The target was a RelE/ParE family toxin from a type II toxin-antitoxin system in Euryarchaeota.

Target sequence: MTYRVKIHKQVVKALQSLPKAHYRRFLEFRDILEYEPVPREKFDVIKLEGTGDLDLYRARLGDYRVIYSVNWKDKVIKILKLKPRGRAYK

Starting minibinder: HLRDFEFARQFKTLPEKMRRKAGEMERKARELAKKLGVTIDEFIVLIDEEKDVAFVYIDFDPEDFEGKSEEEVQSIVKQVFDLVERILKQ

Predicted structure:
């Protein structure tokens, strides 16, 4: 069975300004999440927090990081934030 | 040093309370981090309205952790998140 992926409206807005290659990688990531909620090898996913009911993860998509949650019981994934990798020093 | 310094913690809370407290949490967390000799690059509050759960995600500037032991790192992180929790419970 698959997971339902929901994208937070601020992420939808941020996607509009992504470079084309980053946008394509995001779509690949979203499609993979439907079948593999924690794709560690392809996207360098780490678990940030959680008790096994609602867990928070961070994935790397080249120059961007994606923060998302997995609700294991309801089989819902929420993509919550896109952010530049590692740095906000400007 | 090539390590990321990103951390999150889950809080059981009503969404409106978290929204009300988020600004103070970020401001005081950044203040405390500065006093401890580190910089918060990103402070994000992620609210799950359906579960009455929020995550606070904090990304630190890795350069400020150069030369710190793991015990020092964990102590700084704990102090920052303990402050966040205290503000939430006010």

Every structure and binding outcome here was predicted, with no experimental measurement behind it.

Round 1 tried D41E on the binder's second strand, where Asp41 grazed the target's Gly86 and Arg87. The variant was predicted to associate less readily than the parent sequence, the best design so far. Glu41 formed a salt bridge with target Lys83, but the binder shifted and lost bridges to target Lys78 and Asp74, probably a poor trade.

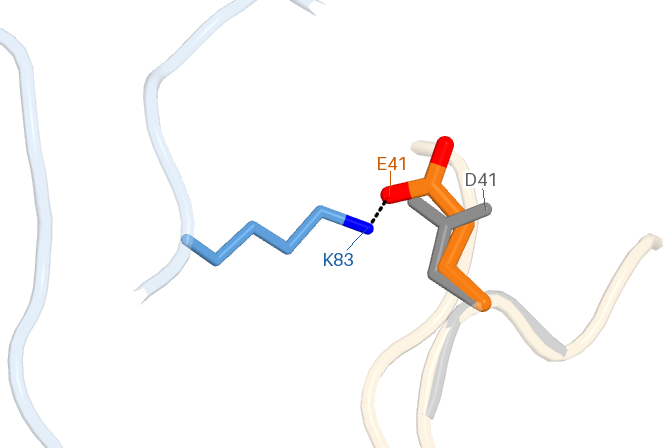
D41E near target Lys83, with the old side chain overlaid in gray, the new one in orange and the target residue in blue. Dashes in these pictures mark polar contacts in a single prediction; the text follows the consensus of the predictions, so the two can differ.

Round 2 made L46T on the same strand, where Leu46 rested against the target's Leu56 and Leu80. The model said this weakened the interface. Thr46 reached only Leu80, suggesting that a small, polar side chain covered this hydrophobic patch poorly.

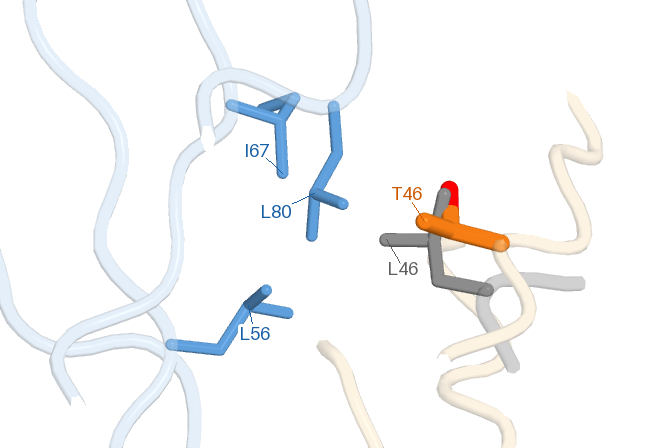
L46T beside target Leu56, Ile67 and Leu80.

Round 3 paired D4E with R9F. The binder's Asp4, in a loop, bridged to target Arg58 and Arg60, while first-strand Arg9 brushed target Glu49. Predicted affinity decreased relative to the parent sequence. Glu4 paired with target Arg60, Arg65 and Arg85, and Phe9 stayed peripheral. The binder also moved, losing bridges to target Lys78 and Asp74, which may explain the decline.

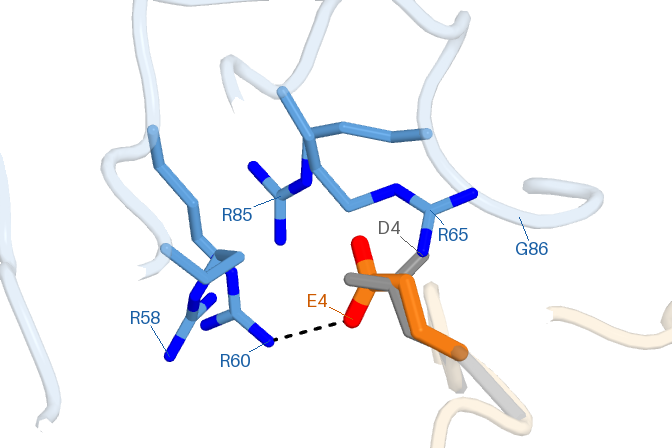
D4E among target Arg58, Arg60, Arg65 and Arg85.

Round 4 combined I44R, E50D and D59E. On the binder, second-strand Ile44 lay against target Lys81 and Lys83, loop residue Glu50 skimmed target Lys78, and third-strand Asp59 bridged to target Arg65 and Lys83. With these substitutions, affinity was expected to fall. Asp50 gained a bridge and Glu59 kept its partners, but Arg44 put a positive charge beside the target's Lys81. That repulsion, along with lost packing by binder Leu46, plausibly outweighed the gain.

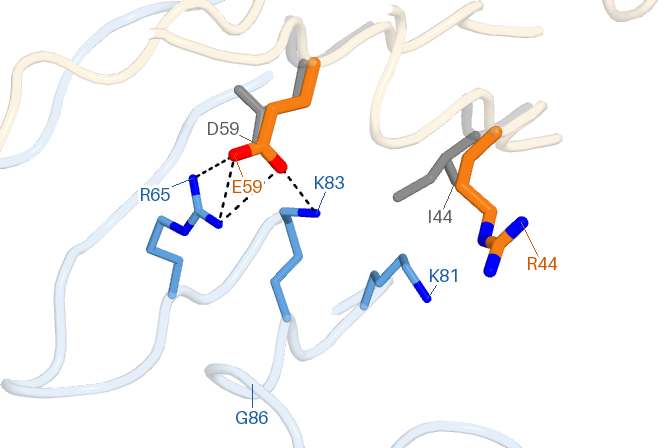
D59E and I44R with target Arg65, Lys81 and Lys83.

Round 5 introduced E42Q and Y57R. The binder's second-strand Glu42 touched target Lys83, and its third-strand Tyr57 nestled against target Leu48, Ile67 and Lys83. In their presence, modelled binding appeared greatly diminished, and no reliable complex emerged. Removing an acid and adding a base probably clashed with this positive surface, though neither substitution was tested alone.

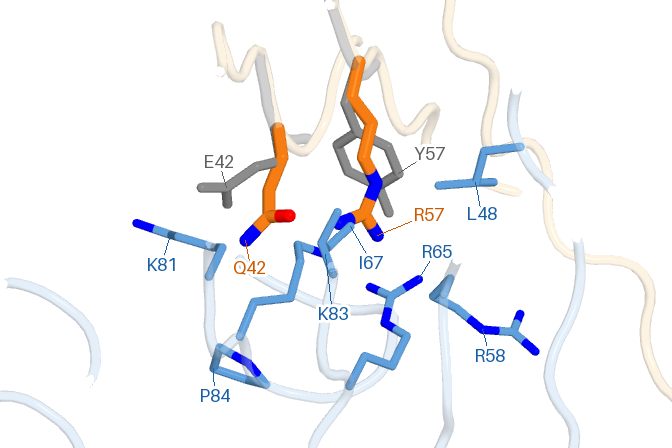
Y57R and E42Q overlaid on the parent pose, near target Leu48, Arg65, Ile67 and Lys83.

Round 6 tested E6R on the first strand, where Glu6 formed salt bridges with the target's Arg58 and Arg65. The variant was predicted to associate far less readily than the parent sequence. It could not be placed with confidence, but reversing the charge presumably turned attraction into repulsion.

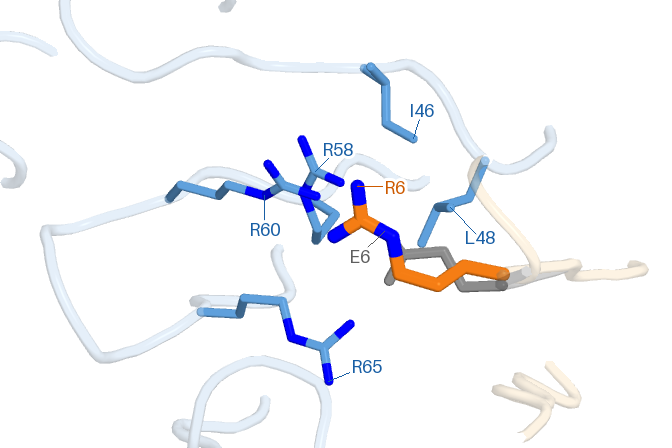
E6R overlaid on the parent pose, near target Arg58, Arg60 and Arg65.

Round 7 brought A8R and I44E. The binder's first-strand Ala8 sat against target Leu48, and its Ile44 against target Lys81 and Lys83. According to the model, the pair sharply weakened the interface, leaving the pose uncertain. Arginine may have been too bulky for alanine's place, although Glu44 could also have contributed.

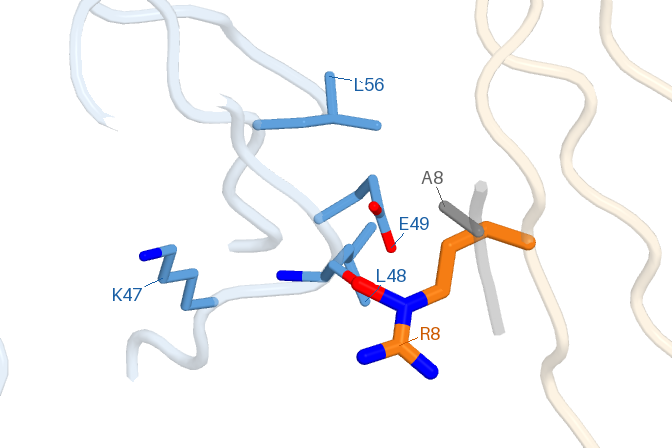
A8R beside target Lys47, Leu48, Glu49 and Leu56.

Round 8 tried A8V, again facing target Leu48, with K51R in a loop where Lys51 bridged to target Asp74. Computed affinity dropped below that of the parent sequence. Val8 added contact with target Glu49 and Arg51 paired with target Asp53, but the binder shifted. Losing a backbone hydrogen bond to target Glu49 and a bridge to target Lys78 may have cost more.

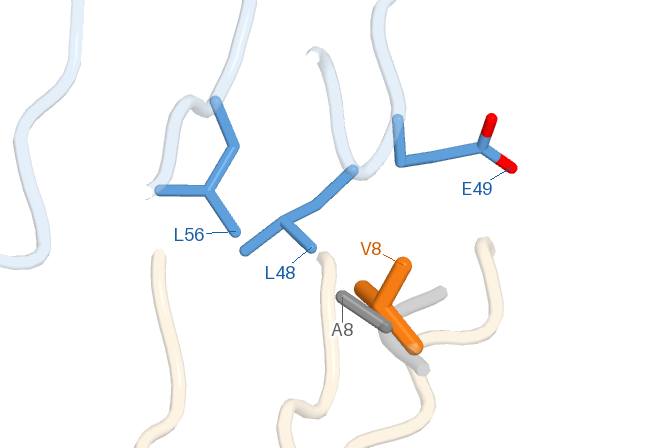
A8V beside target Leu48, Glu49 and Leu56.

Round 9 combined A8L, D48N and D59E. Binder Ala8 touched target Leu48, second-strand Asp48 met target Leu54 and Lys78, and Asp59 paired with target Arg65 and Lys83. Given these changes, affinity was expected to fall steeply. No trustworthy pose was available to show why, though crowding at position 8 and the lost charge at 48 were both candidates.

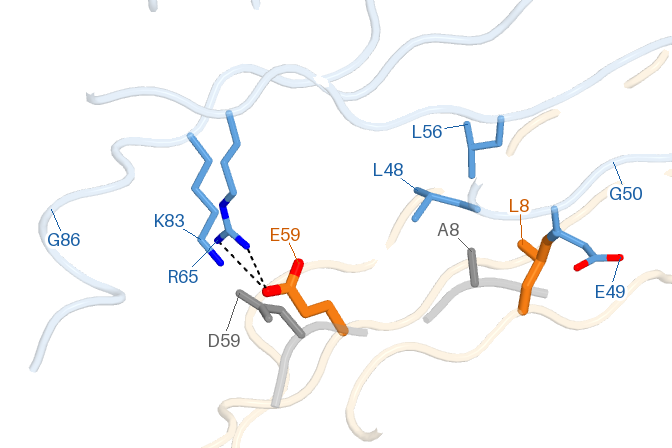
D59E and A8L with target Leu48, Glu49, Arg65 and Lys83.

Round 10, still working from the starting design, made I44T, replacing the isoleucine against target Lys81 and Lys83. With threonine present, predicted binding appeared enhanced, and this became the parent sequence. Thr44 kept contact with Lys81, and binder Glu42 gained a salt bridge to that lysine. A smaller, neutral, polar side chain seemingly suited these charged surroundings.

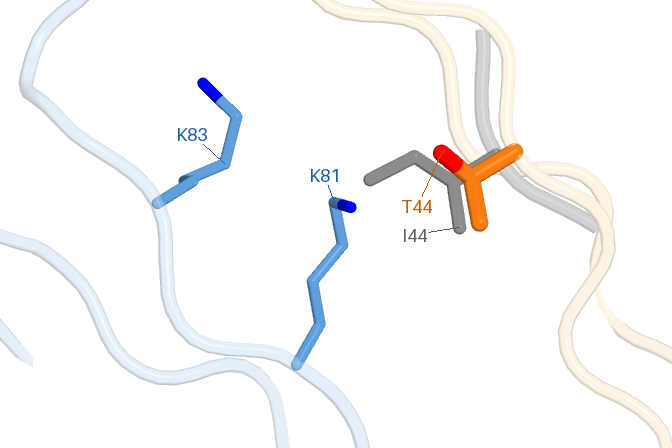
I44T beside target Lys81 and Lys83.

Round 11 tested E6Q, neutralizing the glutamate paired with target Arg58 and Arg65. The variant was predicted to associate far less readily than its parent. Gln6 still touched Arg58 and hydrogen-bonded to Arg65, but the salt bridges vanished. Because glutamine nearly matches glutamate in shape, this pointed to the charge itself, consistent with E6R.

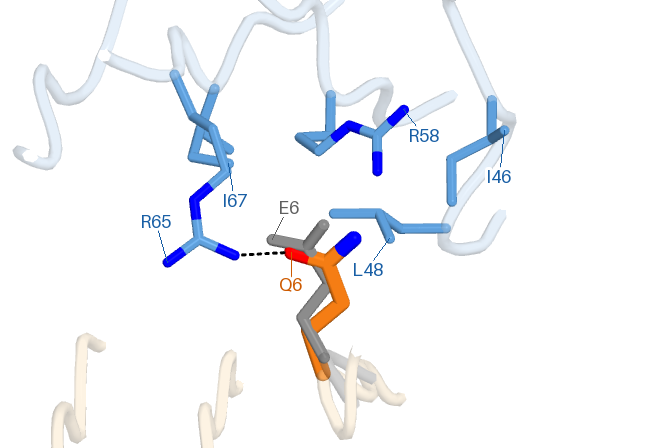
E6Q among target Leu48, Arg58 and Arg65.

Round 12 made D4E, E6L and F55H. The binder's Asp4 and Glu6 served the target's arginine cluster, while third-strand Phe55 covered target Glu49, Leu54 and Leu56. The model reported a much weaker interface. In a shifted pose, Glu4 bridged to the arginines, Leu6 touched target Leu48 and Arg58, and His55 met target Leu56 and Leu80. Losing the charge at position 6 again looked costly, though histidine may have added to the damage.

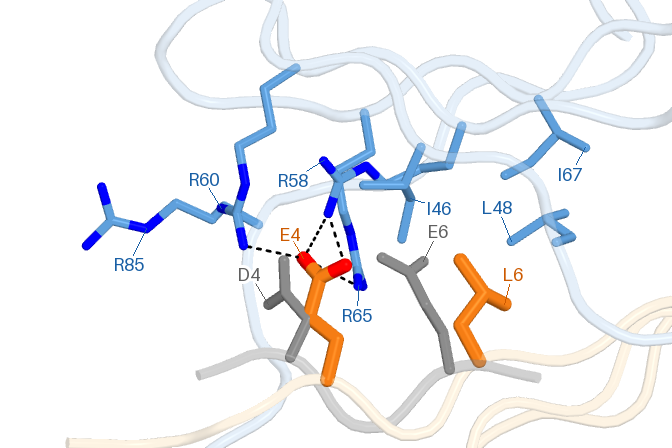
D4E and E6L with target Leu48, Arg58, Arg60 and Arg65.

Round 13 combined Q10R, E49T and F55W. First-strand Gln10 made a backbone hydrogen bond to target Glu49, which binder Phe55 also touched. The binder's own Glu49, in a loop, had no lasting contact. Predicted affinity increased over the parent sequence, and all three substitutions were carried forward. Arg10 formed a salt bridge with target Glu49 and a hydrogen bond to the backbone of target Leu54. Trp55 preserved the aromatic packing and hydrogen-bonded to the same glutamate, which phenylalanine's ring cannot do. Thr49 stayed unengaged, so the gain probably came from one or both of the others.

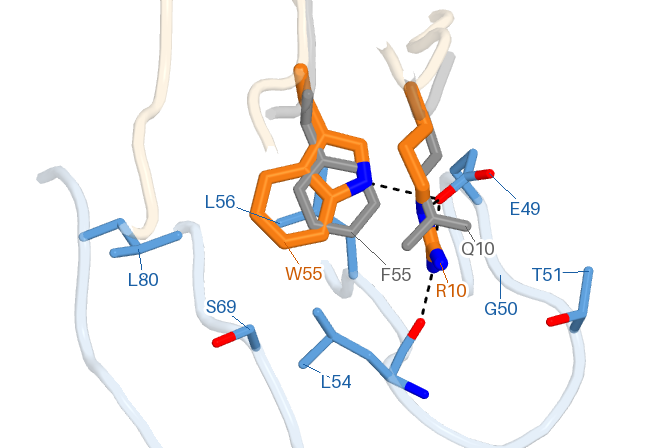
F55W and Q10R around target Glu49, Leu54 and Leu56.

Round 14 tried R10Y and Y57Q, replacing the arginine paired with target Glu49 and the tyrosine lying across target Leu48, Ile67 and Lys83. With both in place, affinity was expected to drop sharply. Tyr10 touched target Glu49 and Thr51 without a salt bridge, while Gln57 offered only a hydrogen bond to Lys83. The lost charge pair and lost ring packing could both have mattered.

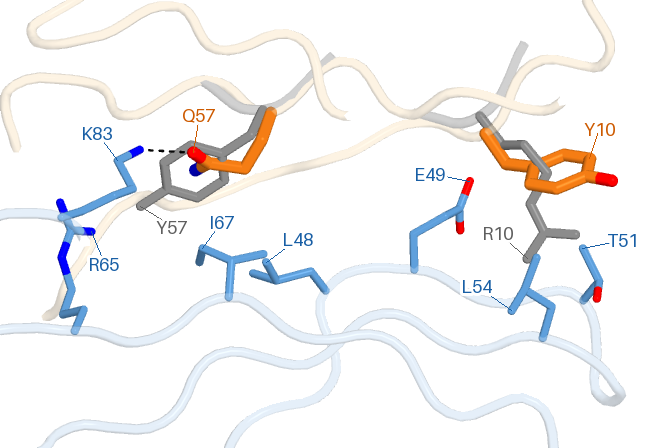
R10Y and Y57Q with target Leu48, Glu49, Ile67 and Lys83.

Round 15 made E42D and D48Y on the second strand, where Glu42 now bridged to target Lys83 and Asp48 to target Lys78. In their presence, modelled binding appeared stronger, and both joined the parent sequence. Asp42 bridged to target Lys81 and Lys83, Tyr48 lay against target Leu54 and Lys78, and binder Thr44 gained a hydrogen bond to Lys81. Better charge pairing, broader packing or both may have helped.

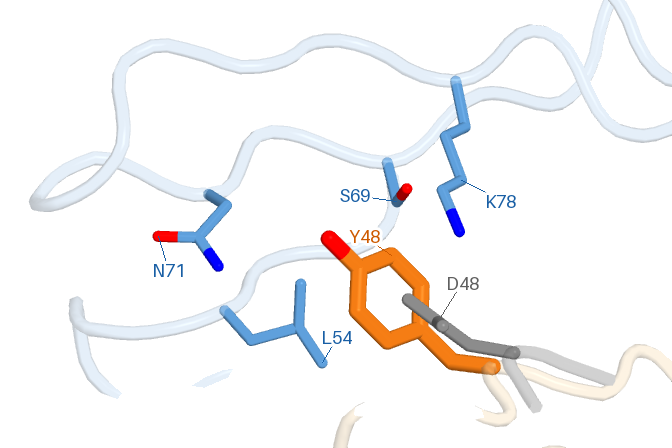
D48Y near target Leu54, Ser69, Asn71 and Lys78.

Round 16 paired D4E with Q79E. Binder Asp4 now bridged to target Arg58, Arg60 and Arg65, while Gln79, on the binder's second helix, had no regular partner on the target. The variant was predicted to associate about as readily as the parent sequence, which was retained. Glu4 kept the same bridges and Glu79 remained unengaged, so the extra reach and charge apparently added little.

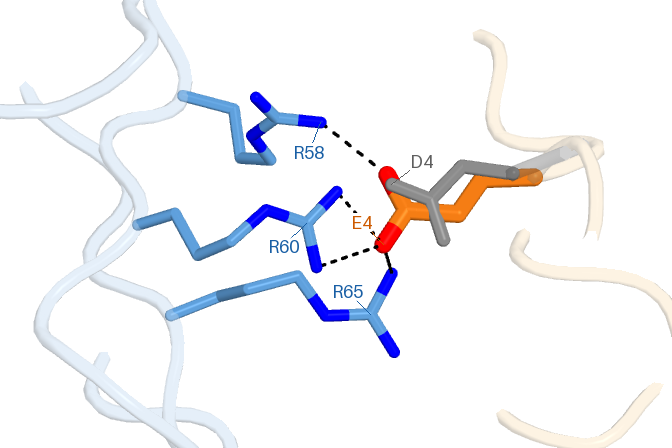
D4E beside target Arg58, Arg60 and Arg65.

The best design was the one from round 15, carrying Q10R, E42D, I44T, D48Y, E49T and F55W. It was predicted to bind far better than the starting design, with a confidently modelled interface.

Final sequence: HLRDFEFARRFKTLPEKMRRKAGEMERKARELAKKLGVTIDDFTVLIYTEKDVAWVYIDFDPEDFEGKSEEEVQSIVKQVFDLVERILKQ

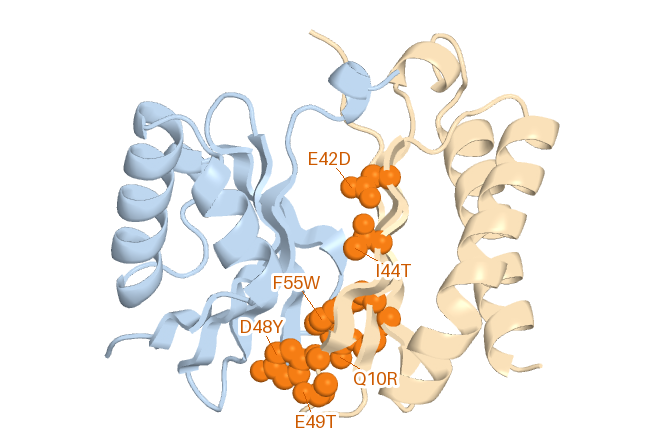
The final complex, with the target in pale blue, the binder in pale orange and side chains changed from the start as orange spheres.

Overall, the predictions favored a binder whose strands and nearby loops matched the target's charges while covering its hydrophobic patches. Acids at binder positions 4, 6 and 59 met the target's arginine cluster, with the clearest evidence for Glu6. Binder Asp42 and the small, polar Thr44 suited the area around target Lys81 and Lys83. A positive charge fitted at position 10, facing the target's acidic Glu49 and Asp53.

For packing, the predictions favored leucine at binder position 46 and aromatic rings at 48, 55 and 57, though those rings were only changed alongside other residues. They disfavored removing the charge at position 6, variants with a larger residue at 8, and variants placing arginine at 44 or 57, near the target's own positive charges. New salt bridges did not pay off when the binder shifted and gave up established contacts.